# Reshaping a nanobody's interface with a Giardia Mob1-like protein

The starting design was a 126-residue nanobody whose three binding loops, CDR1 to CDR3, lay across helices and adjoining loops of a Mob1-like protein from Giardia.

Target sequence: MPAAKTRTIKVTKTDKGGLQELTVEELKDLFQDFIPGDIMDSVTLPPGEDLNEWLAVNVYEFFESIQLIYSTCEKVCNEKAITCVEMNAGENCKYLWQDGRVYKKPTPVTAPMYITLLFQWVQGQLEDEAIFPTSPTTPLPKEFPKIVRNIFRRLFRVYAHIFMCHYGTLVEKNIAQTFNTCLKHFLLFVREFQLIEANELEPLRIILDKI

Starting nanobody: EVQLVESGGGLVQPGGSLRLSCAASGFTFSGYHMYWVRQAPGKGLEWVATIDRASDLIYYVDSVKGRFTISRDNAKKSLYLQMNSLRAEDTAVYYCARRATRREGFVIIGGRLFYRGQGTLVTVSS

Backbone model:
């Protein structure tokens, strides 16, 4: 029954000892329904387009997508949720914030604080004319590929947190298929252009063979 | 070669309705979030609505919530804006848009680059 595929049994930390709403096996099984279409048409470098220009526009698209998705989780991703007292992608992967400004050392913060800081940091990168010049005659900086990889590495953490900790909310709000498709698109893009090292993708290893 | 062609604008009385259409060509339409933006006479560009690639994530500027509906048909490479309960302040040139590289003809809205069409004029007047 199609409706039965979207039904899940919610699991709290006290029931499983983990930070996840769903078990790893349940999450693996739920990552299967995608919006129809060939995602690779939106991933591969268009003929005649510059690679770094293609990466630049897609940073904006992926950033916009994850902000829209996260907005559906904002009420449940708070300091009172056991899965959100620290930023994580499941109980075996915790993230510490460091930005070289207020947070000079790796610092544990709550998931909503981490994501707020991360979104502010990404926005700051995109608004910096030295990194993303608007003039077409101004070359992108030599370090642009490294900067882009850093942006993708951080955006991944938000996708991973939502997948591991808030999938039940996505089902409840009837956007799980959209999220699965967005996450698949993100991971295929990362793979196509080698933007994130395999060890950093480990929290989502359970779904990497499904894309 | 990339084109966005808006249509459906016109003169309408307050409280009336219009449906805007946008025909896309020269790019993979289904791979982009799509936007409606507008420019009232003598004003800057204002974001109106966003629809994601799959029509599942949809947002509106507060002033049009409940009155406007954005939609898309990826098979027809078309974007739509149904505008109901129109008000005088909705008078503007309406543009269909997607994100742009800086190697394309772009405009800047909220610090970000957009490719837009030529627009269609909506006039709401007694």
């Amino acid at each position: 029954m199609p409706a039965a595929k979207t039904r899940t049994i919610k699991v709290t930390k006290t029931d499983k000892g983990g930070l996840q709403e769903l078990t790893v096996e349940e999450l693996k099984d739920l990552f299967q329904d995608f919006i129809p279409g060939d995602i690779m048409d939106s991933v591969t470098l268009p003929p005649g387009e510059d690679l770094n220009e293609w990466l630049a526009v897609n940073v904006y698209e992926f950033f916009e997508s994850i902000q829209l998705i996260y907005s559906t989780c904002e009420k449940v991703c708070n300091e009172k949720a056991i899965t959100c007292v620290e930023m994580n992608a499941g109980e075996n992967c915790k993230y510490l914030w460091q930005d070289g400004r207020v947070y000079k050392k790796p610092t544990p913060v709550t998931a909503p604080m981490y994501i707020t800081l991360l979104f502010q940091w990404v926005q700051g990168q995109l608004e910096d004319e030295a990194i993303f010049p608007t003039s077409p005659t101004t070359p992108l900086p030599k370090e642009f590929p490294k900067i882009v990889r850093n942006i993708f590495r951080r955006l991944f953490r938000v996708y991973a947190h939502i997948f591991m900790c808030h999938y039940g909310t996505l089902v409840e709000k009837n956007i799980a298929q959209t999220f699965n498709t967005c996450l698949k698109h993100f991971l295929l893009f990362v793979r196509e252009f080698q933007l994130i090292e395999a060890n950093e993708l480990e929290p989502l290893r359970i779904i990497l063979d499904k894309i | 070669e990339v084109q966005l062609v808006e249509s459906g604008g016109g003169l309408v009385q307050p409280g009336g309705s219009l449906r805007l259409s946008c025909a896309a060509s020269g790019f993979t339409f289904s791979g982009y979030h799509m936007y409606w933006v507008r420019q009232a006479p003598g004003k800057g560009l204002e974001w109106v609505a966003t629809i994601d690639r799959a029509s599942d994530l949809i947002y509106y500027v507060d002033s049009v919530k409940g009155r406007f509906t954005i939609s898309r048909d990826n098979a027809k490479k078309s974007l739509y804006l149904q505008m109901n309960s129109l008000r005088a302040e909705d008078t503007a040139v309406y543009y269909c848009a997607r994100r742009a590289t800086r190697r394309e003809g772009f405009v800047i809205i909220g610090g970000r680059l957009f490719y837009r069409g030529q627009g269609t004029l909506v006039t709401v007047s007694s």

All structures were computer models, and their binding was predicted rather than measured. Numbering runs sequentially along each chain, without an antibody scheme.

CDR1 reached the target's Asp41, Glu64 and Ser65, while CDR2 covered a largely nonpolar surface including Ile35, Leu68 and Ile69. CDR3 paired arginines with the target's Glu49, Glu53 and Glu64 and leaned on the target loop around Thr134. Each trial was compared with the reference, the best design up to that point.

## CDR3, the Thr134 loop and the acidic helix

Trial 1 put glycine in place of Leu113, which rested against the target's Thr134. The variant was predicted to bind worse and could not be placed reliably on the target. Glycine removes the side chain and frees the backbone, so it may have loosened CDR3.

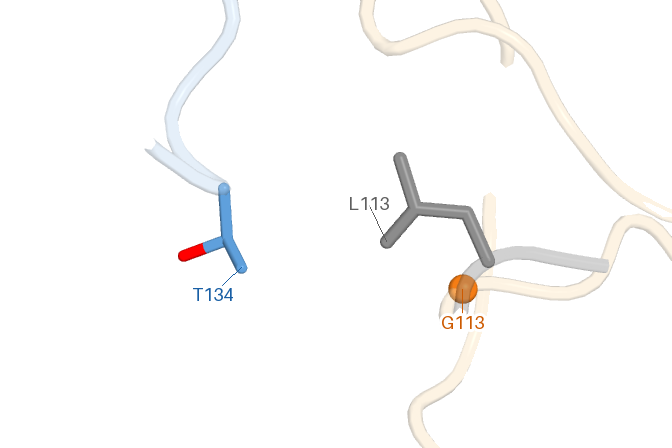
Glycine in place of Leu113 near target Thr134, with the old side chain gray, the new residue orange and the target blue. These views use one predicted model apiece and draw its polar contacts as dashes; the text goes by what most predictions agree on, which may be fewer bonds.

Trial 2 tested leucine in place of Ile108, another neighbor of target Thr134. Predicted binding was about the same, and the reference stood. Leucine made no lasting contact, suggesting that the isoleucine's packing had contributed little.

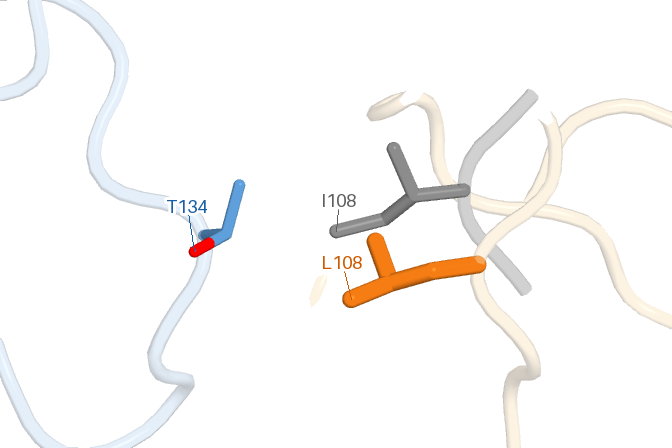
Leucine in place of Ile108, with target Thr134.

Trial 3 combined serine in place of Tyr59 with tyrosine in place of Arg102. Tyr59 had touched target Leu68 and hydrogen-bonded to Ser71; Arg102 had formed a salt bridge with target Glu53 and hydrogen bonds to the backbone of the Thr134 loop. The pair was predicted to bind far worse. No dependable pose emerged, so the cost could not be divided between shrinking one side chain and making the other a neutral ring.

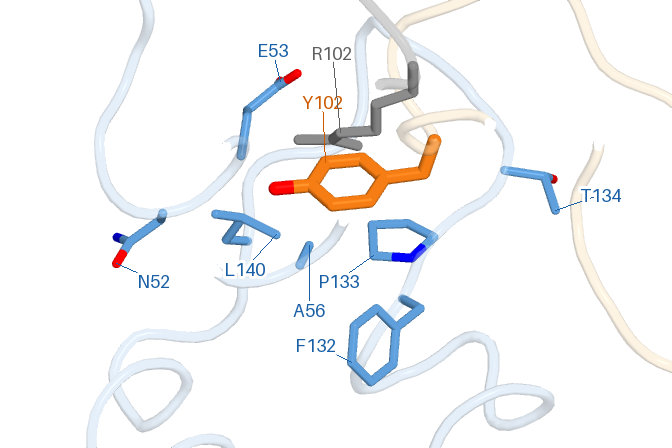
Tyrosine in place of Arg102, with target Glu53, Pro133, Thr134 and Leu140.

In trial 4, glutamine stood in place of Arg99, which had lain against target Tyr60 and Glu61 and formed a salt bridge with Glu64. This design was predicted to bind far worse, and its placement was uncertain. Glutamine is polar but shorter and uncharged, so this acidic helix probably favored arginine's reach and charge.

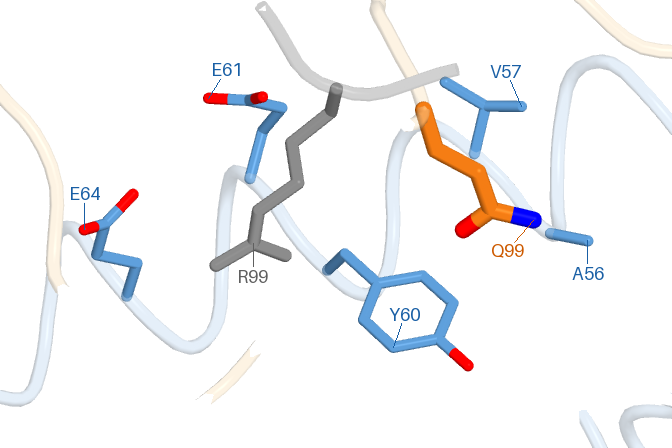
Glutamine in place of Arg99, with target Tyr60, Glu61 and Glu64.

## Around target Thr178 and Tyr60

Trial 5 introduced alanine in place of Asp56, which hydrogen-bonded to target Thr178, and lysine in place of Ile108, beside target Thr134. The result was predicted to bind better and became the reference. Ala56 still touched Thr178, while Lys108 gained a salt bridge to target Glu129 and a hydrogen bond to Thr134. The binder's Phe106 took over from Leu113 against Thr134, and its Arg53 left target His185. The new charge pair may have helped, as may removing a charge near target Ile35; neither change was tested alone.

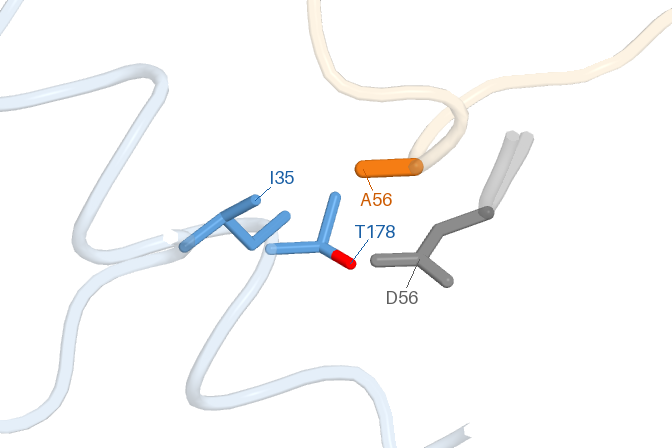
Alanine in place of Asp56, with target Ile35 and Thr178.

Trial 6 put arginine in place of Gly31, which only grazed target Asp41 and Ser42, and lysine in place of Arg112, which now touched target Tyr60 and paired with Glu64. Binding was predicted to be worse. Arg31 reached the target's Ile39 and Asp38 backbone, but the binder's Thr28 left Asp41. Lys112 kept the salt bridge and lost Tyr60. The lost packing may have outweighed the gains.

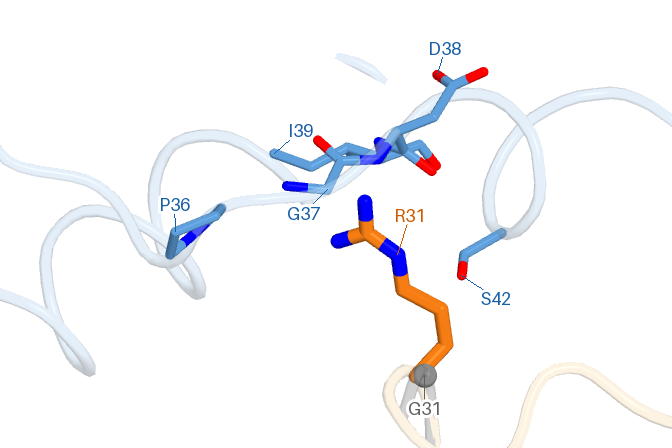
Arginine in place of Gly31, with target Asp38, Ile39 and Ser42 and the old binder overlaid on the new pose.

Trial 7 used asparagine in place of His33, then hydrogen-bonded to target Glu61, and tryptophan in place of Arg112, the partner of target Tyr60 and Glu64. The design was predicted to bind better, and both changes were carried forward. Asn33 preserved the Glu61 contacts. Trp112 gave up the salt bridge but lay against target Tyr60 and Leu126, while the binder's Arg53 gained target Ser42, Asn58 and His185. A broad ring plausibly suited the nonpolar patch at Tyr60, although asparagine may have shared the credit.

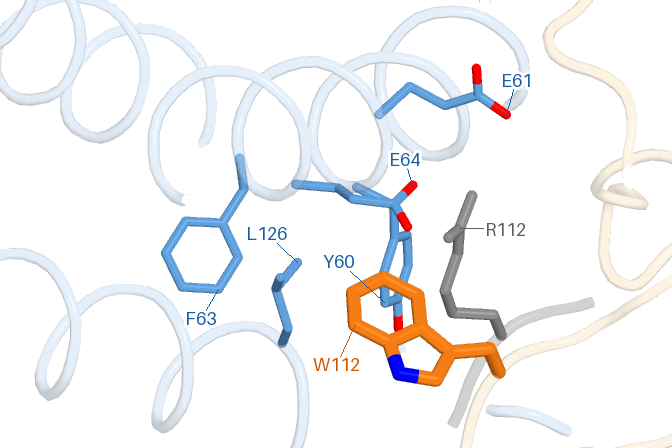
Tryptophan in place of Arg112, with target Tyr60, Glu64 and Leu126.

## CDR2 beside target Ser65 and Leu68

Trial 8 placed tyrosine in place of Asp52, which scarcely reached target Cys182. Predicted binding was essentially unchanged, so aspartate stayed. Tyr52 met target Ser65 and hydrogen-bonded to its backbone. Elsewhere, the binder's Arg103 gained a hydrogen bond to the backbone of target Gly48, while its Arg53 lost the bond to target Asn58. These exchanges may have balanced out.

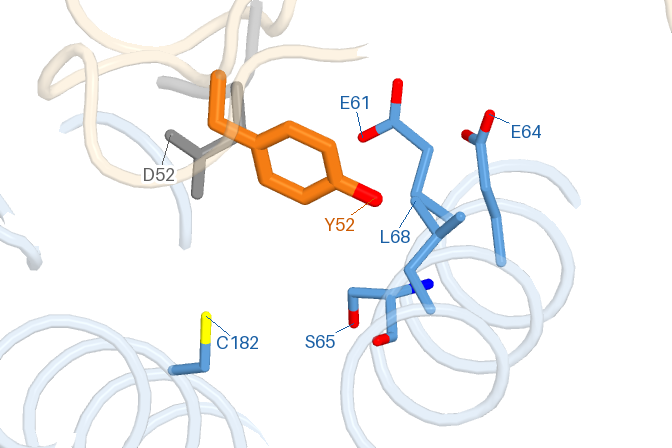
Tyrosine in place of Asp52, with target Ser65, Leu68 and Cys182.

Trial 9 paired leucine in place of Asp52, near target Cys182, with phenylalanine in place of Tyr59, which rested on target Leu68. The variant was predicted to bind worse. Phe59 kept that contact and Leu52 reached target Ser65, but despite gains elsewhere, the binder's Thr28 and Ser30 lost target Asp41. Accommodating the changes may have disturbed CDR1.

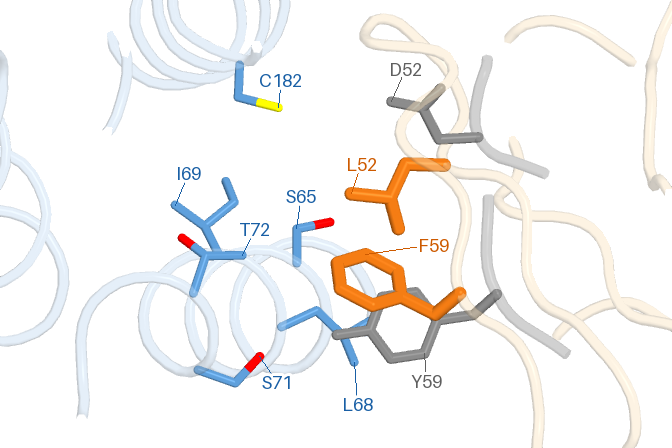
Leucine in place of Asp52 and phenylalanine in place of Tyr59, with target Ser65, Leu68 and Cys182.

Trial 10 tried leucine in place of Tyr59, on target Leu68, and asparagine in place of Thr101, on target Glu53 and Val57. Worse binding was predicted. Leu59 still touched Leu68, but Asn101 only skimmed Val57, and the binder's Thr28 and Arg99 lost packing. Threonine's methyl group may have suited the valine better than a polar amide did, though either change could have been responsible.

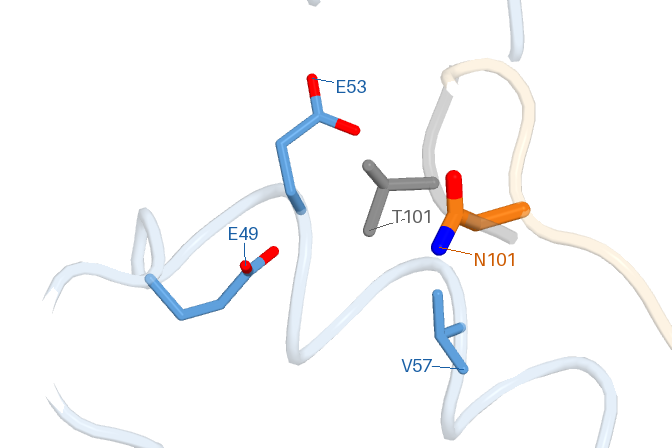
Asparagine in place of Thr101, with target Glu49, Glu53 and Val57.

Trial 11 isolated serine in place of Tyr59, the ring against target Leu68. This design was predicted to bind worse. Serine hardly reached Leu68, and the nanobody shifted, gaining contacts with target Tyr60, Glu64 and Gln123 while losing Asp41. A large side chain here probably helped to hold the nanobody's orientation.

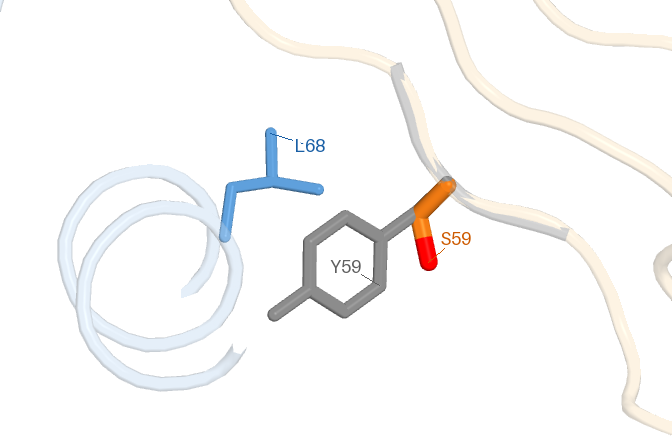
Serine in place of Tyr59, with target Leu68 and the old binder overlaid on the new pose.

## The nonpolar contacts of CDR3 and CDR2

Trial 12 brought threonine in place of Phe106, which touched target Thr134, and isoleucine in place of Trp112, which spanned target Tyr60 and Leu126. The pair was predicted to bind worse. Thr106 found no stable partner, and Ile112 reached only Tyr60. Both smaller side chains apparently covered less of the target than the rings had, but their separate costs were unknown.

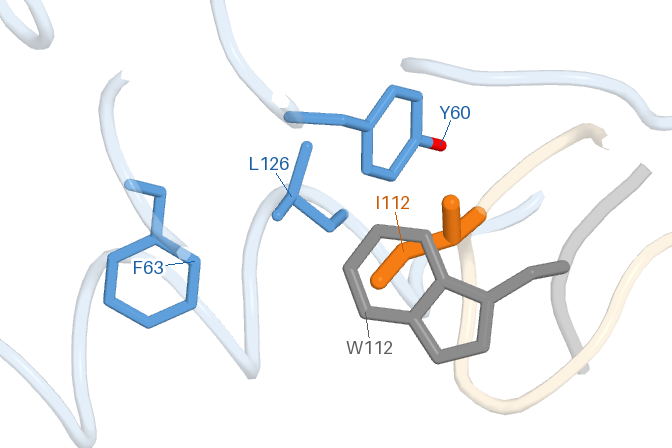
Isoleucine in place of Trp112, with target Tyr60, Phe63 and Leu126.

Trial 13 put isoleucine in place of Ala56 and phenylalanine in place of Leu57. Ala56 had touched target Thr178 and bonded to it through its own backbone; Leu57 had nestled among target Ser65, Ile69, Thr178 and Cys182. Binding was predicted to be far worse. The pose moved and the backbone hydrogen bond disappeared, with Ile56 against target Ile35 and Thr178, and Phe57 against target Leu68 and Ile69. Together they may have been too bulky for this site.

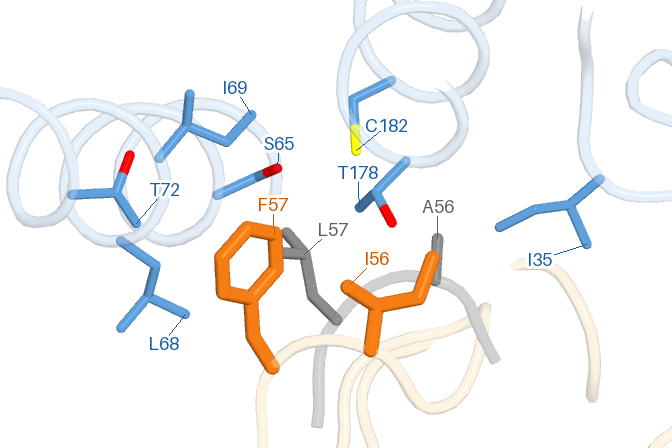
Isoleucine in place of Ala56 and phenylalanine in place of Leu57, with target Ile35, Leu68, Ile69 and Thr178.

Trial 14 tested isoleucine in place of Leu57, within that same cluster around target Ile69 and Thr178. The variant was predicted to bind about as well and was not adopted. The nanobody shifted, bringing Ile57 against target Leu68, Ile69 and Ile175 and drawing CDR1 off target Asp41. Alternative nonpolar packing seemingly compensated, so a shifted pose was not always costly.

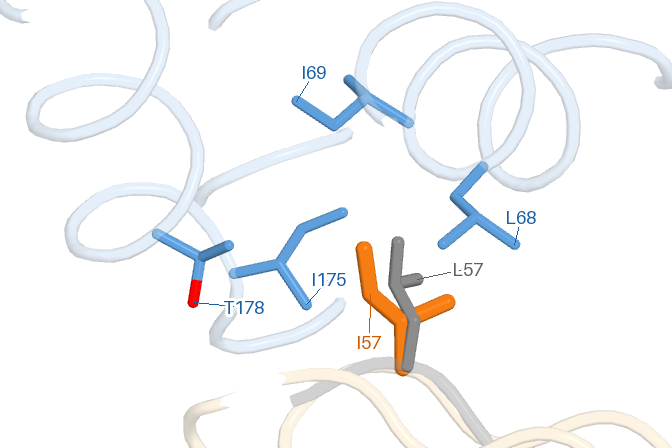
Isoleucine in place of Leu57, with target Leu68, Ile69 and Ile175 and the old binder overlaid on the new pose.

Trial 15 examined leucine in place of Asp52 alone, where aspartate had just brushed target Cys182. It was predicted to bind worse. Leu52 touched target Ser65, but amid other rearrangements the binder's Ser30, Arg53 and Ala56 lost contacts. Because the larger tyrosine had been tolerated, neither size nor lost charge sufficed as an explanation; leucine's branching or lack of a polar group may have mattered.

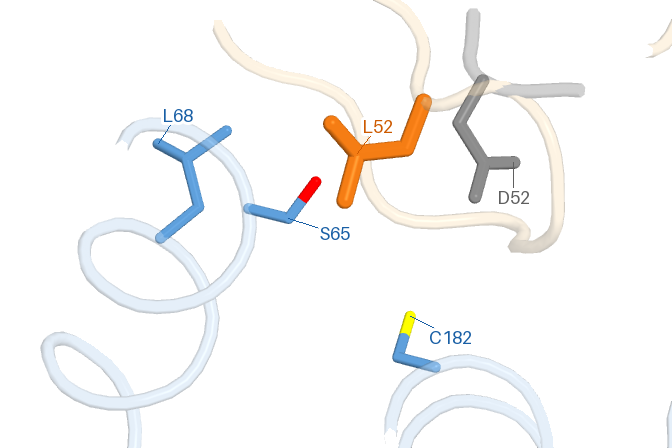
Leucine in place of Asp52, with target Ser65, Leu68 and Cys182.

## From target Glu53 to the surface around Ile39

Trial 16 combined glycine in place of Arg102, which engaged target Glu53 and the Thr134 loop extensively, with arginine in place of Glu104, which had no consistent partner. Predicted binding stayed about level, and the reference was retained. Gly102 merely grazed Glu53, as Arg104 did target Pro136, while the binder's Arg99 gained a salt bridge to target Glu61. The contacts did not readily explain this tolerance, though removing a negative charge near an acidic surface may have compensated.

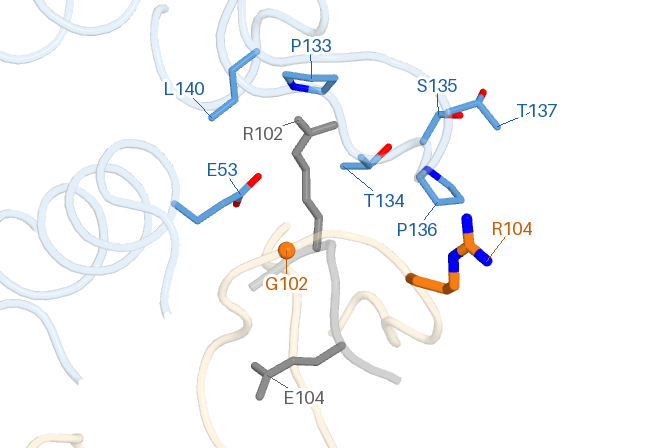
Glycine in place of Arg102 and arginine in place of Glu104, with target Glu53, Thr134 and Pro136.

Trial 17 put histidine in place of Arg53, which touched target Ser42 and His185, hydrogen-bonded to Asn58 and formed a salt bridge with Glu61. The design was predicted to bind better and became the reference. His53 gave up Asn58 and Glu61 but settled against target Ile39, Ser42 and His185, hydrogen-bonding to the last. The binder's Ala56 also gained target Thr181. A compact polar ring probably fitted this partly nonpolar site better than a long charged chain.

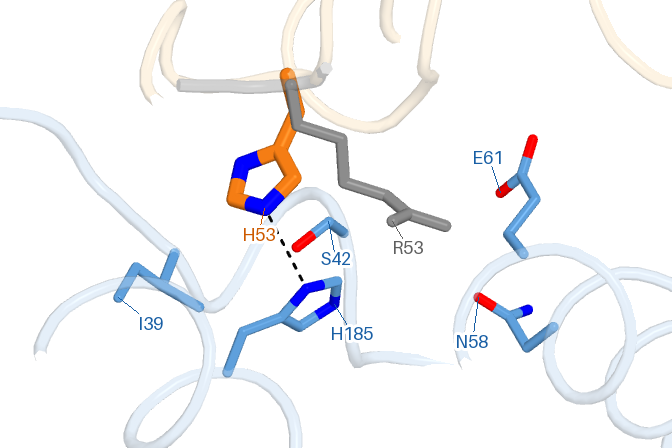
Histidine in place of Arg53, with target Ile39, Ser42, Asn58, Glu61 and His185.

Trial 18 introduced threonine in place of Gly31, loosely adjacent to target Asp41, Ser42 and Trp54, and histidine in place of Ala56, which sat against target Ile35, Thr178 and Thr181. This variant was predicted to bind far worse. Thr31 touched Ser42, and His56 bonded to Thr178 through its side chain rather than its backbone. The nanobody moved, and CDR1 lost Asp41. Crowding at either formerly small residue was a plausible cause.

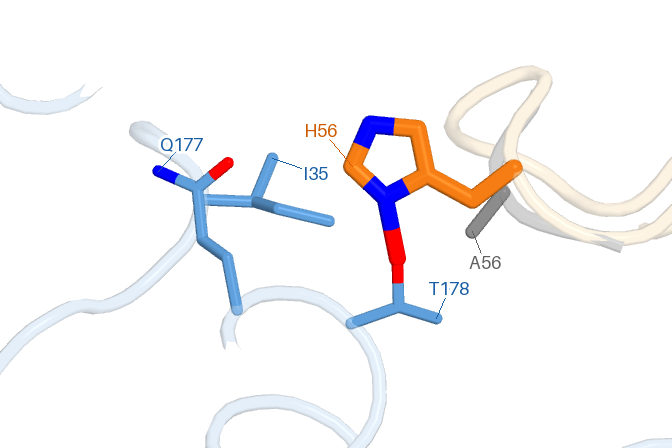
Histidine in place of Ala56, with target Ile35, Gln177 and Thr178 and the old binder overlaid on the new pose.

## The whole interface

The best design came from trial 17 and carried Asn33, His53, Ala56, Lys108 and Trp112. It was predicted to bind far better than the starting nanobody, with a confidently modelled interface.

Final nanobody: EVQLVESGGGLVQPGGSLRLSCAASGFTFSGYNMYWVRQAPGKGLEWVATIDHASALIYYVDSVKGRFTISRDNAKKSLYLQMNSLRAEDTAVYYCARRATRREGFVKIGGWLFYRGQGTLVTVSS

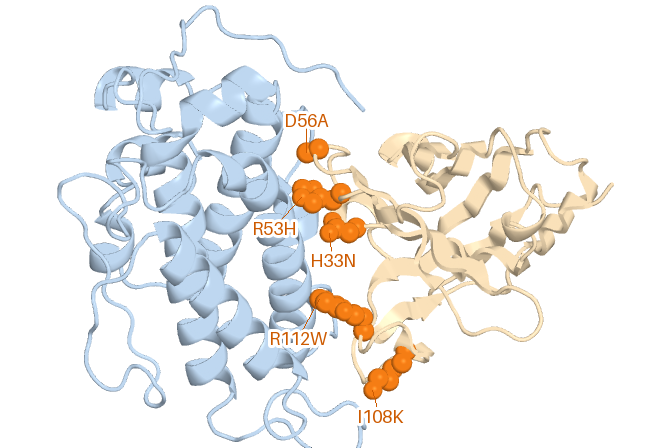
The final complex, with the target pale blue, the binder pale orange and side chains that differ from the start as orange spheres.

In CDR3, the predictions favored positive charge facing the target's glutamates, most clearly at Arg99. The binder's Arg102 and Arg103 also formed salt bridges, although Arg102 could give way to glycine when position 104 became arginine. Paired changes supported, less directly, asparagine at binder position 33, threonine at 101, lysine at 108, and aromatic rings at 106 and 112 against target Thr134 and Tyr60.

In CDR2, they favored histidine at 53 beside target His185, a small residue at 56, leucine or isoleucine at 57, and tyrosine at 59 over target Leu68. They argued against leucine at binder position 52, serine at 59, glutamine at 99 and glycine at 113, and against enlarging position 56 together with 31 or 57.